How does a small helical protein grip a surface that is part greasy helix and part loop, with acidic side chains along its rim? It has to cover the nonpolar groups without stranding the polar ones. Here the target is an antitoxin Xre/MbcA/ParS toxin-binding domain-containing protein from Dyella, and the binder is a 93-residue minibinder. The structures and binding effects that follow may be plausible, but all are computed, not measured.

Target: MIDRQEDRITTLIALVLRLVKESGEDAHFDAELWTRTWLATPLPALGGVPPISYLDSDGGYERVAQLLLRMQSGAFS

Starting binder: MKLNEALELAADFLRKFAKKKGLSRAERMMVHAAIDKWIYEDGKDLKEVSKKTLKKILKKHKKTIPELKKSWLPSALEALIDYIDEFAEELDN

Here is the predicted structure of the unmutated complex.
């Protein structure tokens, strides 16, 4: 049985990879490495807590996904 | 300024920079993530973050950018270098 956190990490990796492919980039890019590094990084928007610690709850996962999407859109303020 | 204000100043400049340079959503995301990380890492224990200190933080971490080649889009790395140079210039006012 796959852990819910692992499923959520896989989903976030796929989101990052899709974003890169949408930009038309053809460069080598390790979406898993980038995403796991970001998930392990204490973030100011989360009060210094790494996003990975939020992935065990539905609300926490949604907050992390929205934060990632807002970083792309320029709606961060 | 407070840490939050430094983060917002950097994010504000990134928004203008991204628009001017036509950064992709992937490039903006990666640049934003690095800037948040570095300012928080070096600024979280400071009582205040001056413009001079913010510039020092960014220039310190600029030296580590080559280490990101494995996990970053090349175009995002170039954007990050240019962002730091331009933001540092803005902070010199």
């Amino acid at each position: 049985m796959i852990d819910r956190q692992e499923d959520r990490i896989t989903t976030l990796i796929a989101l990052v990879l899709r974003l890169v492919k949408e930009s038309g980039e053809d460069a080598h890019f390790d979406a898993e490495l980038w995403t796991r590094t970001w998930l392990a990084t204490p973030l100011p928007a989360l009060g210094g807590v790494p996003p990975i610690s939020y992935l065990d709850s539905d609300g926490g996962y949604e907050r992390v996904a929205q934060l990632l999407l807002r970083m792309q859109s320029g709606a961060f303020s | 300024m407070k840490l939050n204000e430094a983060l917002e100043l950097a994010a504000d400049f990134l928004r203008k920079f991204a628009k001017k340079k036509g950064l992709s959503r992937a490039e903006r995301m990666m640049v934003h993530a690095a800037i948040d990380k570095w300012i928080y890492e070096d600024g979280k224990d400071l009582k205040e973050v001056s413009k001079k200190t913010l510039k020092k933080i960014l220039k310190k971490h600029k030296k580590t950018i080559p280490e990101l080649k494995k996990s970053w889009l090349p175009s995002a790395l170039e954007a990050l270098i240019d962002y730091i140079d331009e933001f540092a210039e803005e902070l010199d006012n």

Each mutant is compared with the parent, the best design so far. Changes are always in the binder.

## Mutant 1: D36E+I81R

Binder Asp36, in helix 2, rests against target Pro44, while Ile81, in helix 4, has no steady contact. D36E+I81R appears to improve predicted binding and becomes the parent. Glu36 also reaches target Phe76, and Arg81 makes no lasting contact. The extra reach may help, though neither change is tested alone.

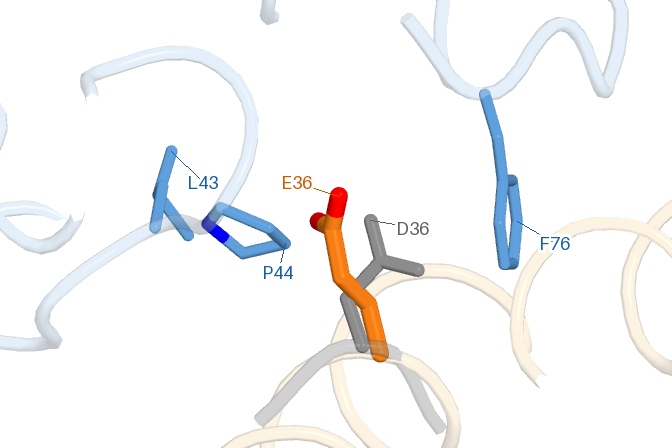
D36E beside target Leu43, Pro44 and Phe76, with the old side chain gray, the new one orange and target residues blue. In every panel, a dashed line is a polar contact in that particular model; the discussion ignores those that don't recur across predictions.

## Mutant 2: R15A+P74S

Binder Arg15, in helix 1, grazes target Ser73, Gly74 and Ala75; Pro74, in helix 4, brushes target His28. In the R15A+P74S mutant, predicted recognition of the target is far poorer. No reliable bound arrangement emerges. Such light contacts do not explain the loss, so either residue might instead support the binder's shape.

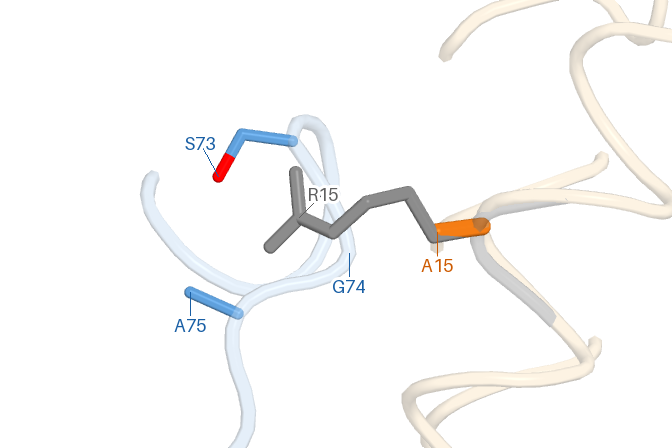
R15A laid onto the parent's pose, near target Ser73, Gly74 and Ala75.

## Mutant 3: H32Y

Binder His32, in helix 2, lies against target Met71 and Phe76. Predicted affinity following H32Y is roughly maintained, and the parent stays. Tyrosine keeps both neighbors and hydrogen-bonds to the Phe76 backbone. A new bond need not bring a net gain, perhaps because its partners must give up water.

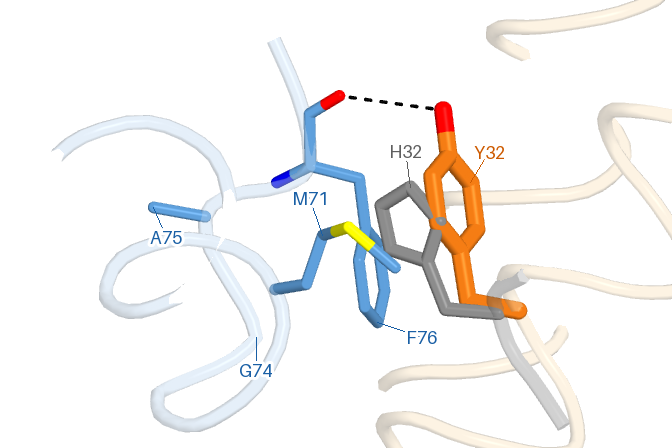
H32Y with target Met71, Gly74, Ala75 and Phe76.

## Mutant 4: W72Y

Binder Trp72, in the loop before helix 4, leans on target Trp34. The prediction for W72Y is enhanced binding, and the change is carried forward. Tyrosine meets the same tryptophan. The smaller ring may fit more comfortably, but the contacts alone do not show why.

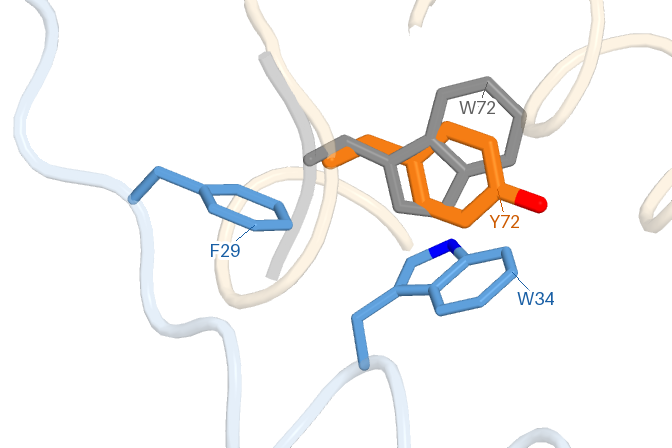
W72Y near target Phe29 and Trp34.

## Mutant 5: E36N

Binder Glu36 sits against target Pro44. E36N appears to impair predicted binding and is dropped. Asparagine still touches Pro44, and binder Arg28 gains a hydrogen bond to the backbone of target Ser73. The shorter, neutral side chain probably lacks some useful reach or charge.

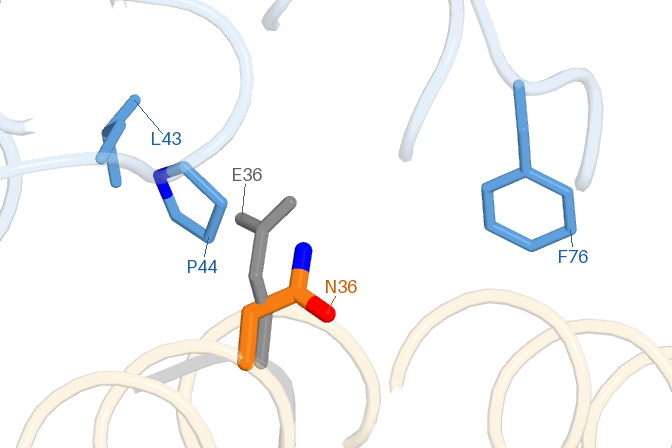
E36N beside target Leu43, Pro44 and Phe76.

## Mutant 6: R25W+Y40W

At opposite ends of helix 2, binder Arg25 touches target Leu19, and Tyr40 covers target Pro44 and Gly48. In this mutant, modelled recognition is much poorer. Trp25 spreads over target Leu19, Leu69 and Gln72, and Trp40 keeps the tyrosine's partners. However, binder Ala26 and Met29 lose target Leu19, and Met29 also loses Leu68. Added bulk may lever the helix out of its seat.

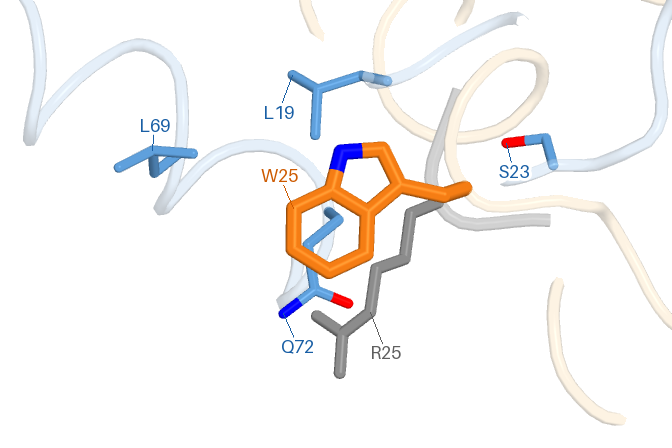
R25W among target Leu19, Ser23, Leu69 and Gln72.

## Mutant 7: A26I

Binder Ala26, in helix 2, faces target Leu19 and Val20. Computed affinity after A26I is about the same, so alanine remains. Isoleucine touches the same pair, while binder Arg25 gains a salt bridge to target Glu22 and a hydrogen bond to Gln72. There seems to be room here, but little reward for filling it.

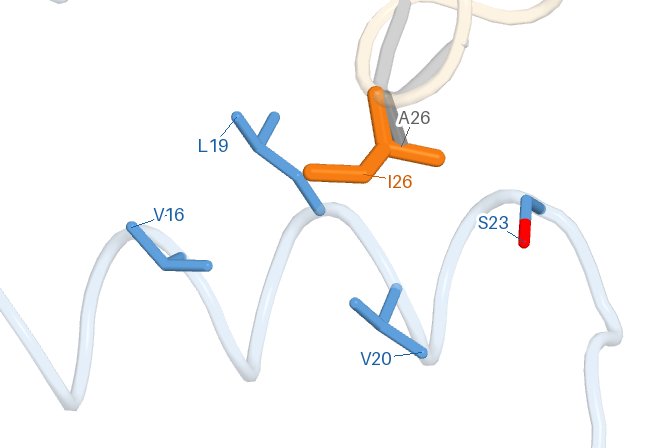
A26I facing target Val16, Leu19, Val20 and Ser23.

## Mutant 8: E27K+K70Q

Binder Glu27, in helix 2, sits near the like charge of target Glu25; Lys70, in helix 3, skims target Asp30 and Leu33. The predicted call on E27K+K70Q is essentially no effect, and the parent stands. Lys27 only grazes Glu25, and Gln70 is as peripheral as the lysine. The repulsion may cost little in water, or the changes may cancel.

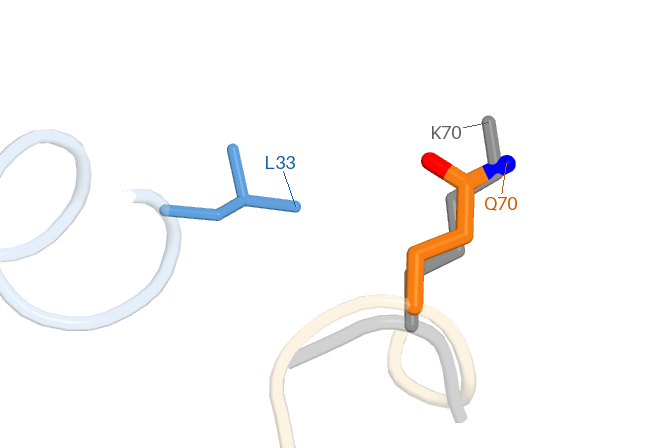
K70Q near target Leu33.

## Mutant 9: M30V

Binder Met30, in helix 2, nestles against target Phe29 and Trp34. M30V appears to weaken predicted binding and is not kept. Valine hardly reaches either ring, and binder Ser71 loses contact with Trp34. This aromatic patch probably needs length as well as hydrophobicity.

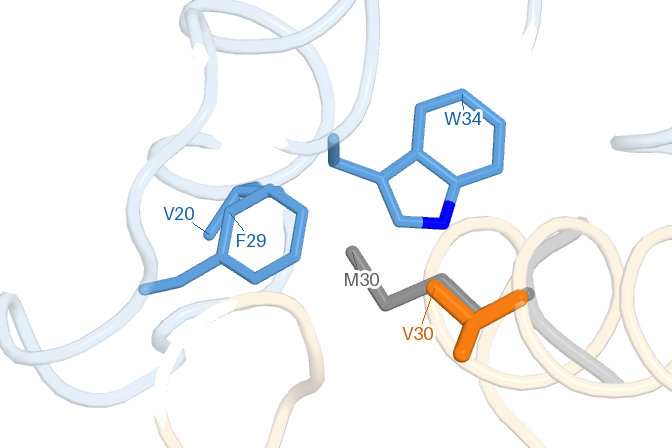
M30V with target Val20, Phe29 and Trp34.

## Mutant 10: Y40N+L73M

Binder Tyr40 covers target Pro44 and Gly48, and the loop residue Leu73 meets target Val20, Glu25 and Phe29. In the Y40N+L73M mutant, predicted recognition is poorer. Met73 retains the leucine's neighbors, whereas Asn40 loses Gly48. The missing ring is the likelier cause, although the pairing leaves that open.

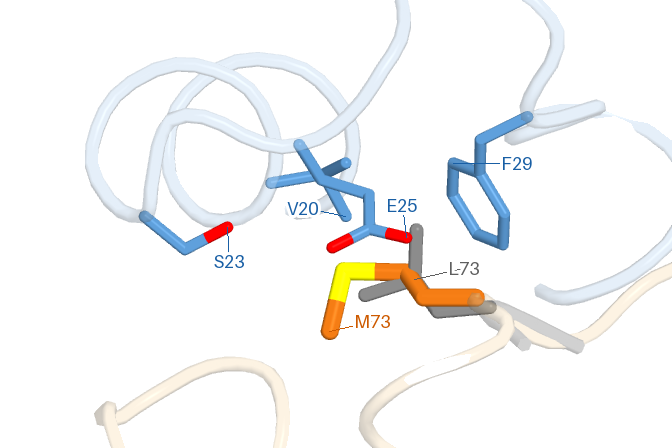
L73M among target Val20, Ser23, Glu25 and Phe29.

## Mutant 11: S75N

Binder Ser75, in helix 4, hydrogen-bonds to target Glu25. Expected affinity following S75N is largely maintained, and serine stays. Asparagine preserves the bond and also rests against Glu25. Either small donor seems adequate.

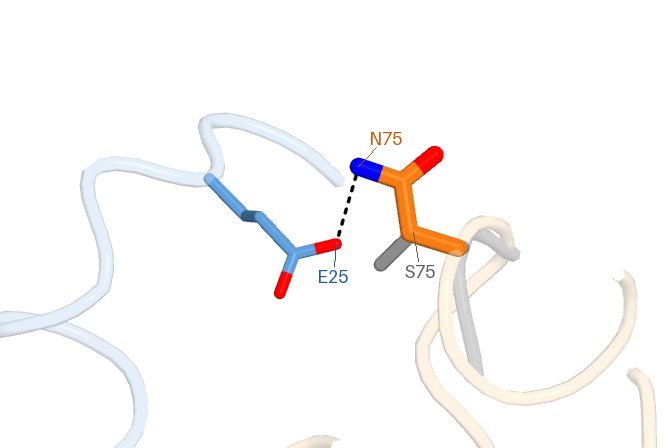
S75N beside target Glu25.

## Mutant 12: L7M+Y40R

Binder Leu7, in helix 1, and Tyr40 both touch target Pro44, and the tyrosine extends to Gly48. The prediction for L7M+Y40R is sharply reduced binding. Met7 leaves Pro44 and only brushes target Phe76, while Arg40 keeps Pro44 but loses Gly48. Together they probably loosen the hold on this loop, despite a salt bridge gained between binder Arg25 and target Glu22.

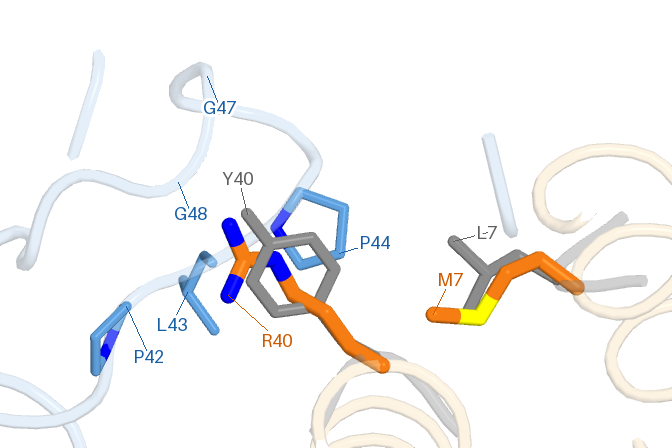
Y40R and L7M around target Pro42, Leu43, Pro44, Gly47 and Gly48.

## Mutant 13: R25E+E36L

Binder Arg25 lies on target Leu19, and Glu36 on target Pro44. R25E+E36L appears to impair predicted binding severely. The binder's new Glu25 touches target Gln72 but approaches the like charge of Glu22. Leu36 leaves Pro44 and merely grazes target Met71. Repulsion and lost packing could both contribute.

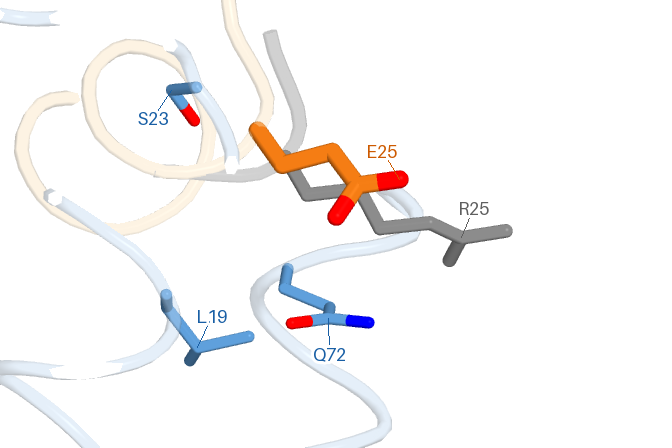
R25E near target Leu19, Ser23 and Gln72.

## Mutant 14: H32V+L73P

Binder His32 touches target Met71, and Leu73 meets target Val20, Glu25 and Phe29. In the H32V+L73P mutant, predicted recognition is better, making it the new parent. Val32 contacts target Met71, Gly74, Ala75 and Phe76, while Pro73 keeps the leucine's partners. Binder Leu7 and Ala10 gain target Phe76, and Leu14 gains Gly74. Valine may let the target's tail settle closer, and proline may stiffen the binder's loop; the credit cannot be divided.

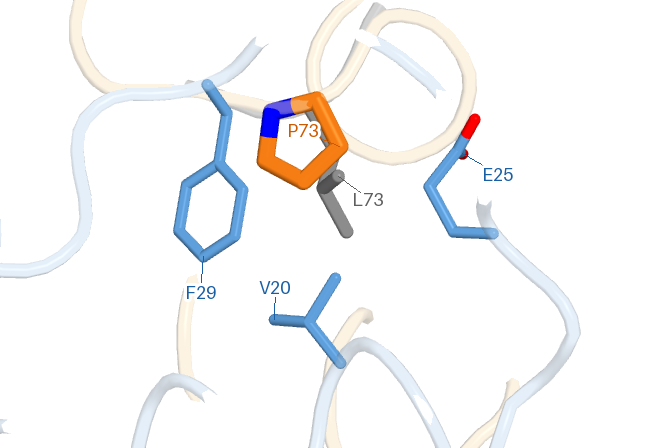
L73P with target Val20, Glu25 and Phe29.

## Mutant 15: P73A

Binder Pro73 fits against target Val20, Glu25 and Phe29. Modelled affinity following P73A decreases, so proline stays. Alanine loses Val20 and scarcely reaches the others. Nearby, hydrogen bonds disappear between binder Lys70 and target Asp30, and between binder Tyr72 and target Trp34. Leucine, methionine and proline all span this patch, so alanine is probably too small, and it also lacks proline's rigidity.

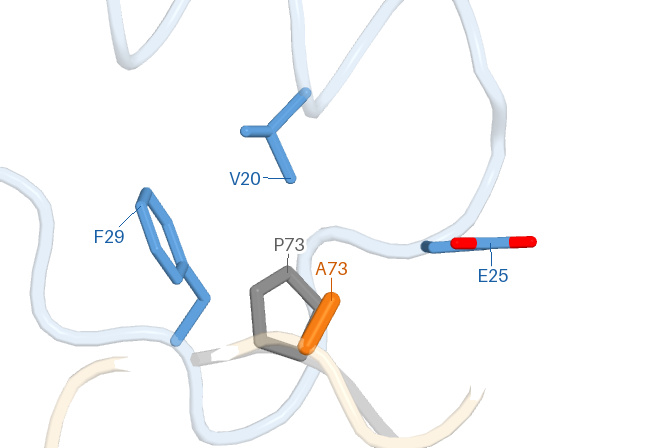
P73A facing target Val20, Glu25 and Phe29.

## Mutant 16: M29F

Binder Met29, in helix 2, is surrounded by target Val16, Leu19, Trp34, Leu68, Met71 and Gln72, and its backbone hydrogen-bonds to that of Met71. The predicted call on M29F is a large loss of binding. Phenylalanine gives up Leu68 and the backbone bond, and binder Leu14, Arg28 and Val32 lose contacts along the target's tail. A rigid ring apparently cannot follow a pocket that suits a flexible chain.

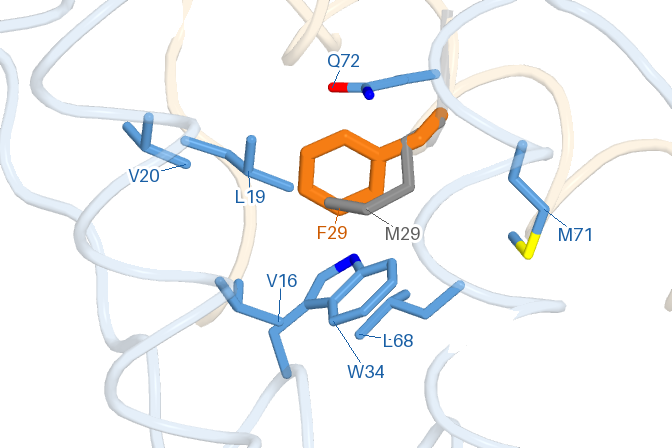
M29F among target Val16, Leu19, Val20, Trp34, Leu68, Met71 and Gln72.

## Mutant 17: E36L+S71G

In this parent, binder Glu36 touches target Pro44 and Phe76 and hydrogen-bonds to Ser77, including its backbone. Binder Ser71, in helix 3, rests on target Leu33 and Trp34. E36L+S71G appears to weaken predicted binding greatly. Leu36 keeps Pro44 and Phe76 but loses Ser77, Gly71 makes only glancing contact, and binder Leu7 and Leu14 release Phe76. Lost hydrogen bonds and a more flexible helix are both plausible causes.

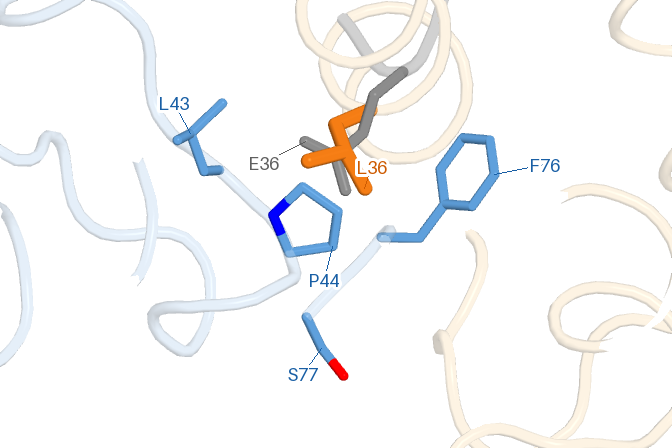
E36L beside target Leu43, Pro44, Phe76 and Ser77.

## Mutant 18: A11K+Y72R

Binder Ala11, in helix 1, touches target Phe76, and Tyr72 both contacts and hydrogen-bonds to target Trp34. In the A11K+Y72R mutant, predicted recognition is far poorer. Lys11 hydrogen-bonds to the Phe76 backbone, but binder Leu7 and Ala10 lose that residue, and Leu14 loses target Gly74. Arg72 stays against Trp34 without the hydrogen bond. Lysine may crowd the tail, and arginine may substitute poorly for a ring.

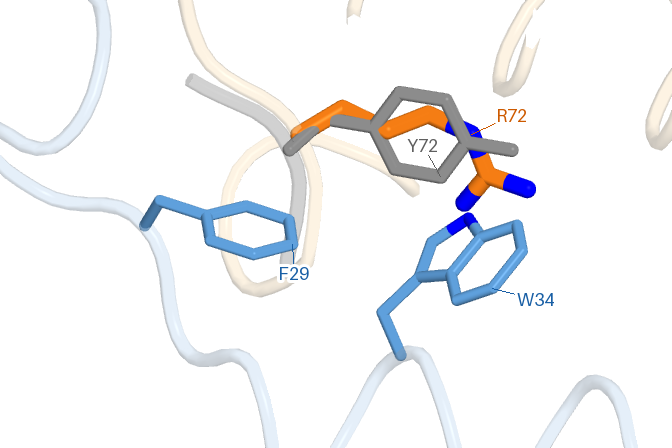
Y72R near target Phe29 and Trp34.

## What this target wants

The best design is mutant 14, carrying H32V+D36E+W72Y+L73P+I81R. It is predicted to bind far better than the starting design, with a confidently modelled interface.

Final binder: MKLNEALELAADFLRKFAKKKGLSRAERMMVVAAIEKWIYEDGKDLKEVSKKTLKKILKKHKKTIPELKKSYPPSALEALRDYIDEFAEELDN

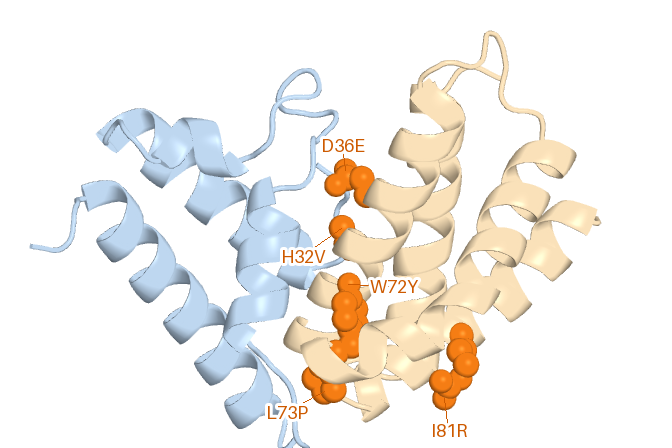
The final complex, with the target pale blue, the binder pale orange and side chains that differ from the start as orange spheres.

The predictions favor long, flexible, nonpolar side chains at the center of helix 2: binder Met29 in the pocket between the target's helices, and Met30 against target Phe29 and Trp34. In the binder's loop, they favor tyrosine at 72 beside target Trp34, and enough nonpolar bulk at 73 to reach target Val20, as proline provides.

Around the target's tail, the favored arrangement has binder Leu7, Ala10, Ala11, Leu14 and Val32 enclosing Phe76, with Glu36 supplying length and hydrogen bonds to target Ser77. Binder Tyr40 over target Pro44 and Gly48, and Arg25 near target Glu22, also look worth keeping, although both are altered only in paired changes. Binder positions 26, 27, 70 and 75 seem more forgiving.

The predictions argue against a rigid ring at binder position 29, and against shortening the side chains at 30, 36 or 73. Less certainly, they disfavor an acid at 25, leucine at 36, glycine at 71, A11K+Y72R and R15A+P74S. Added contacts at the rim seldom improve predicted binding when the central packing suffers.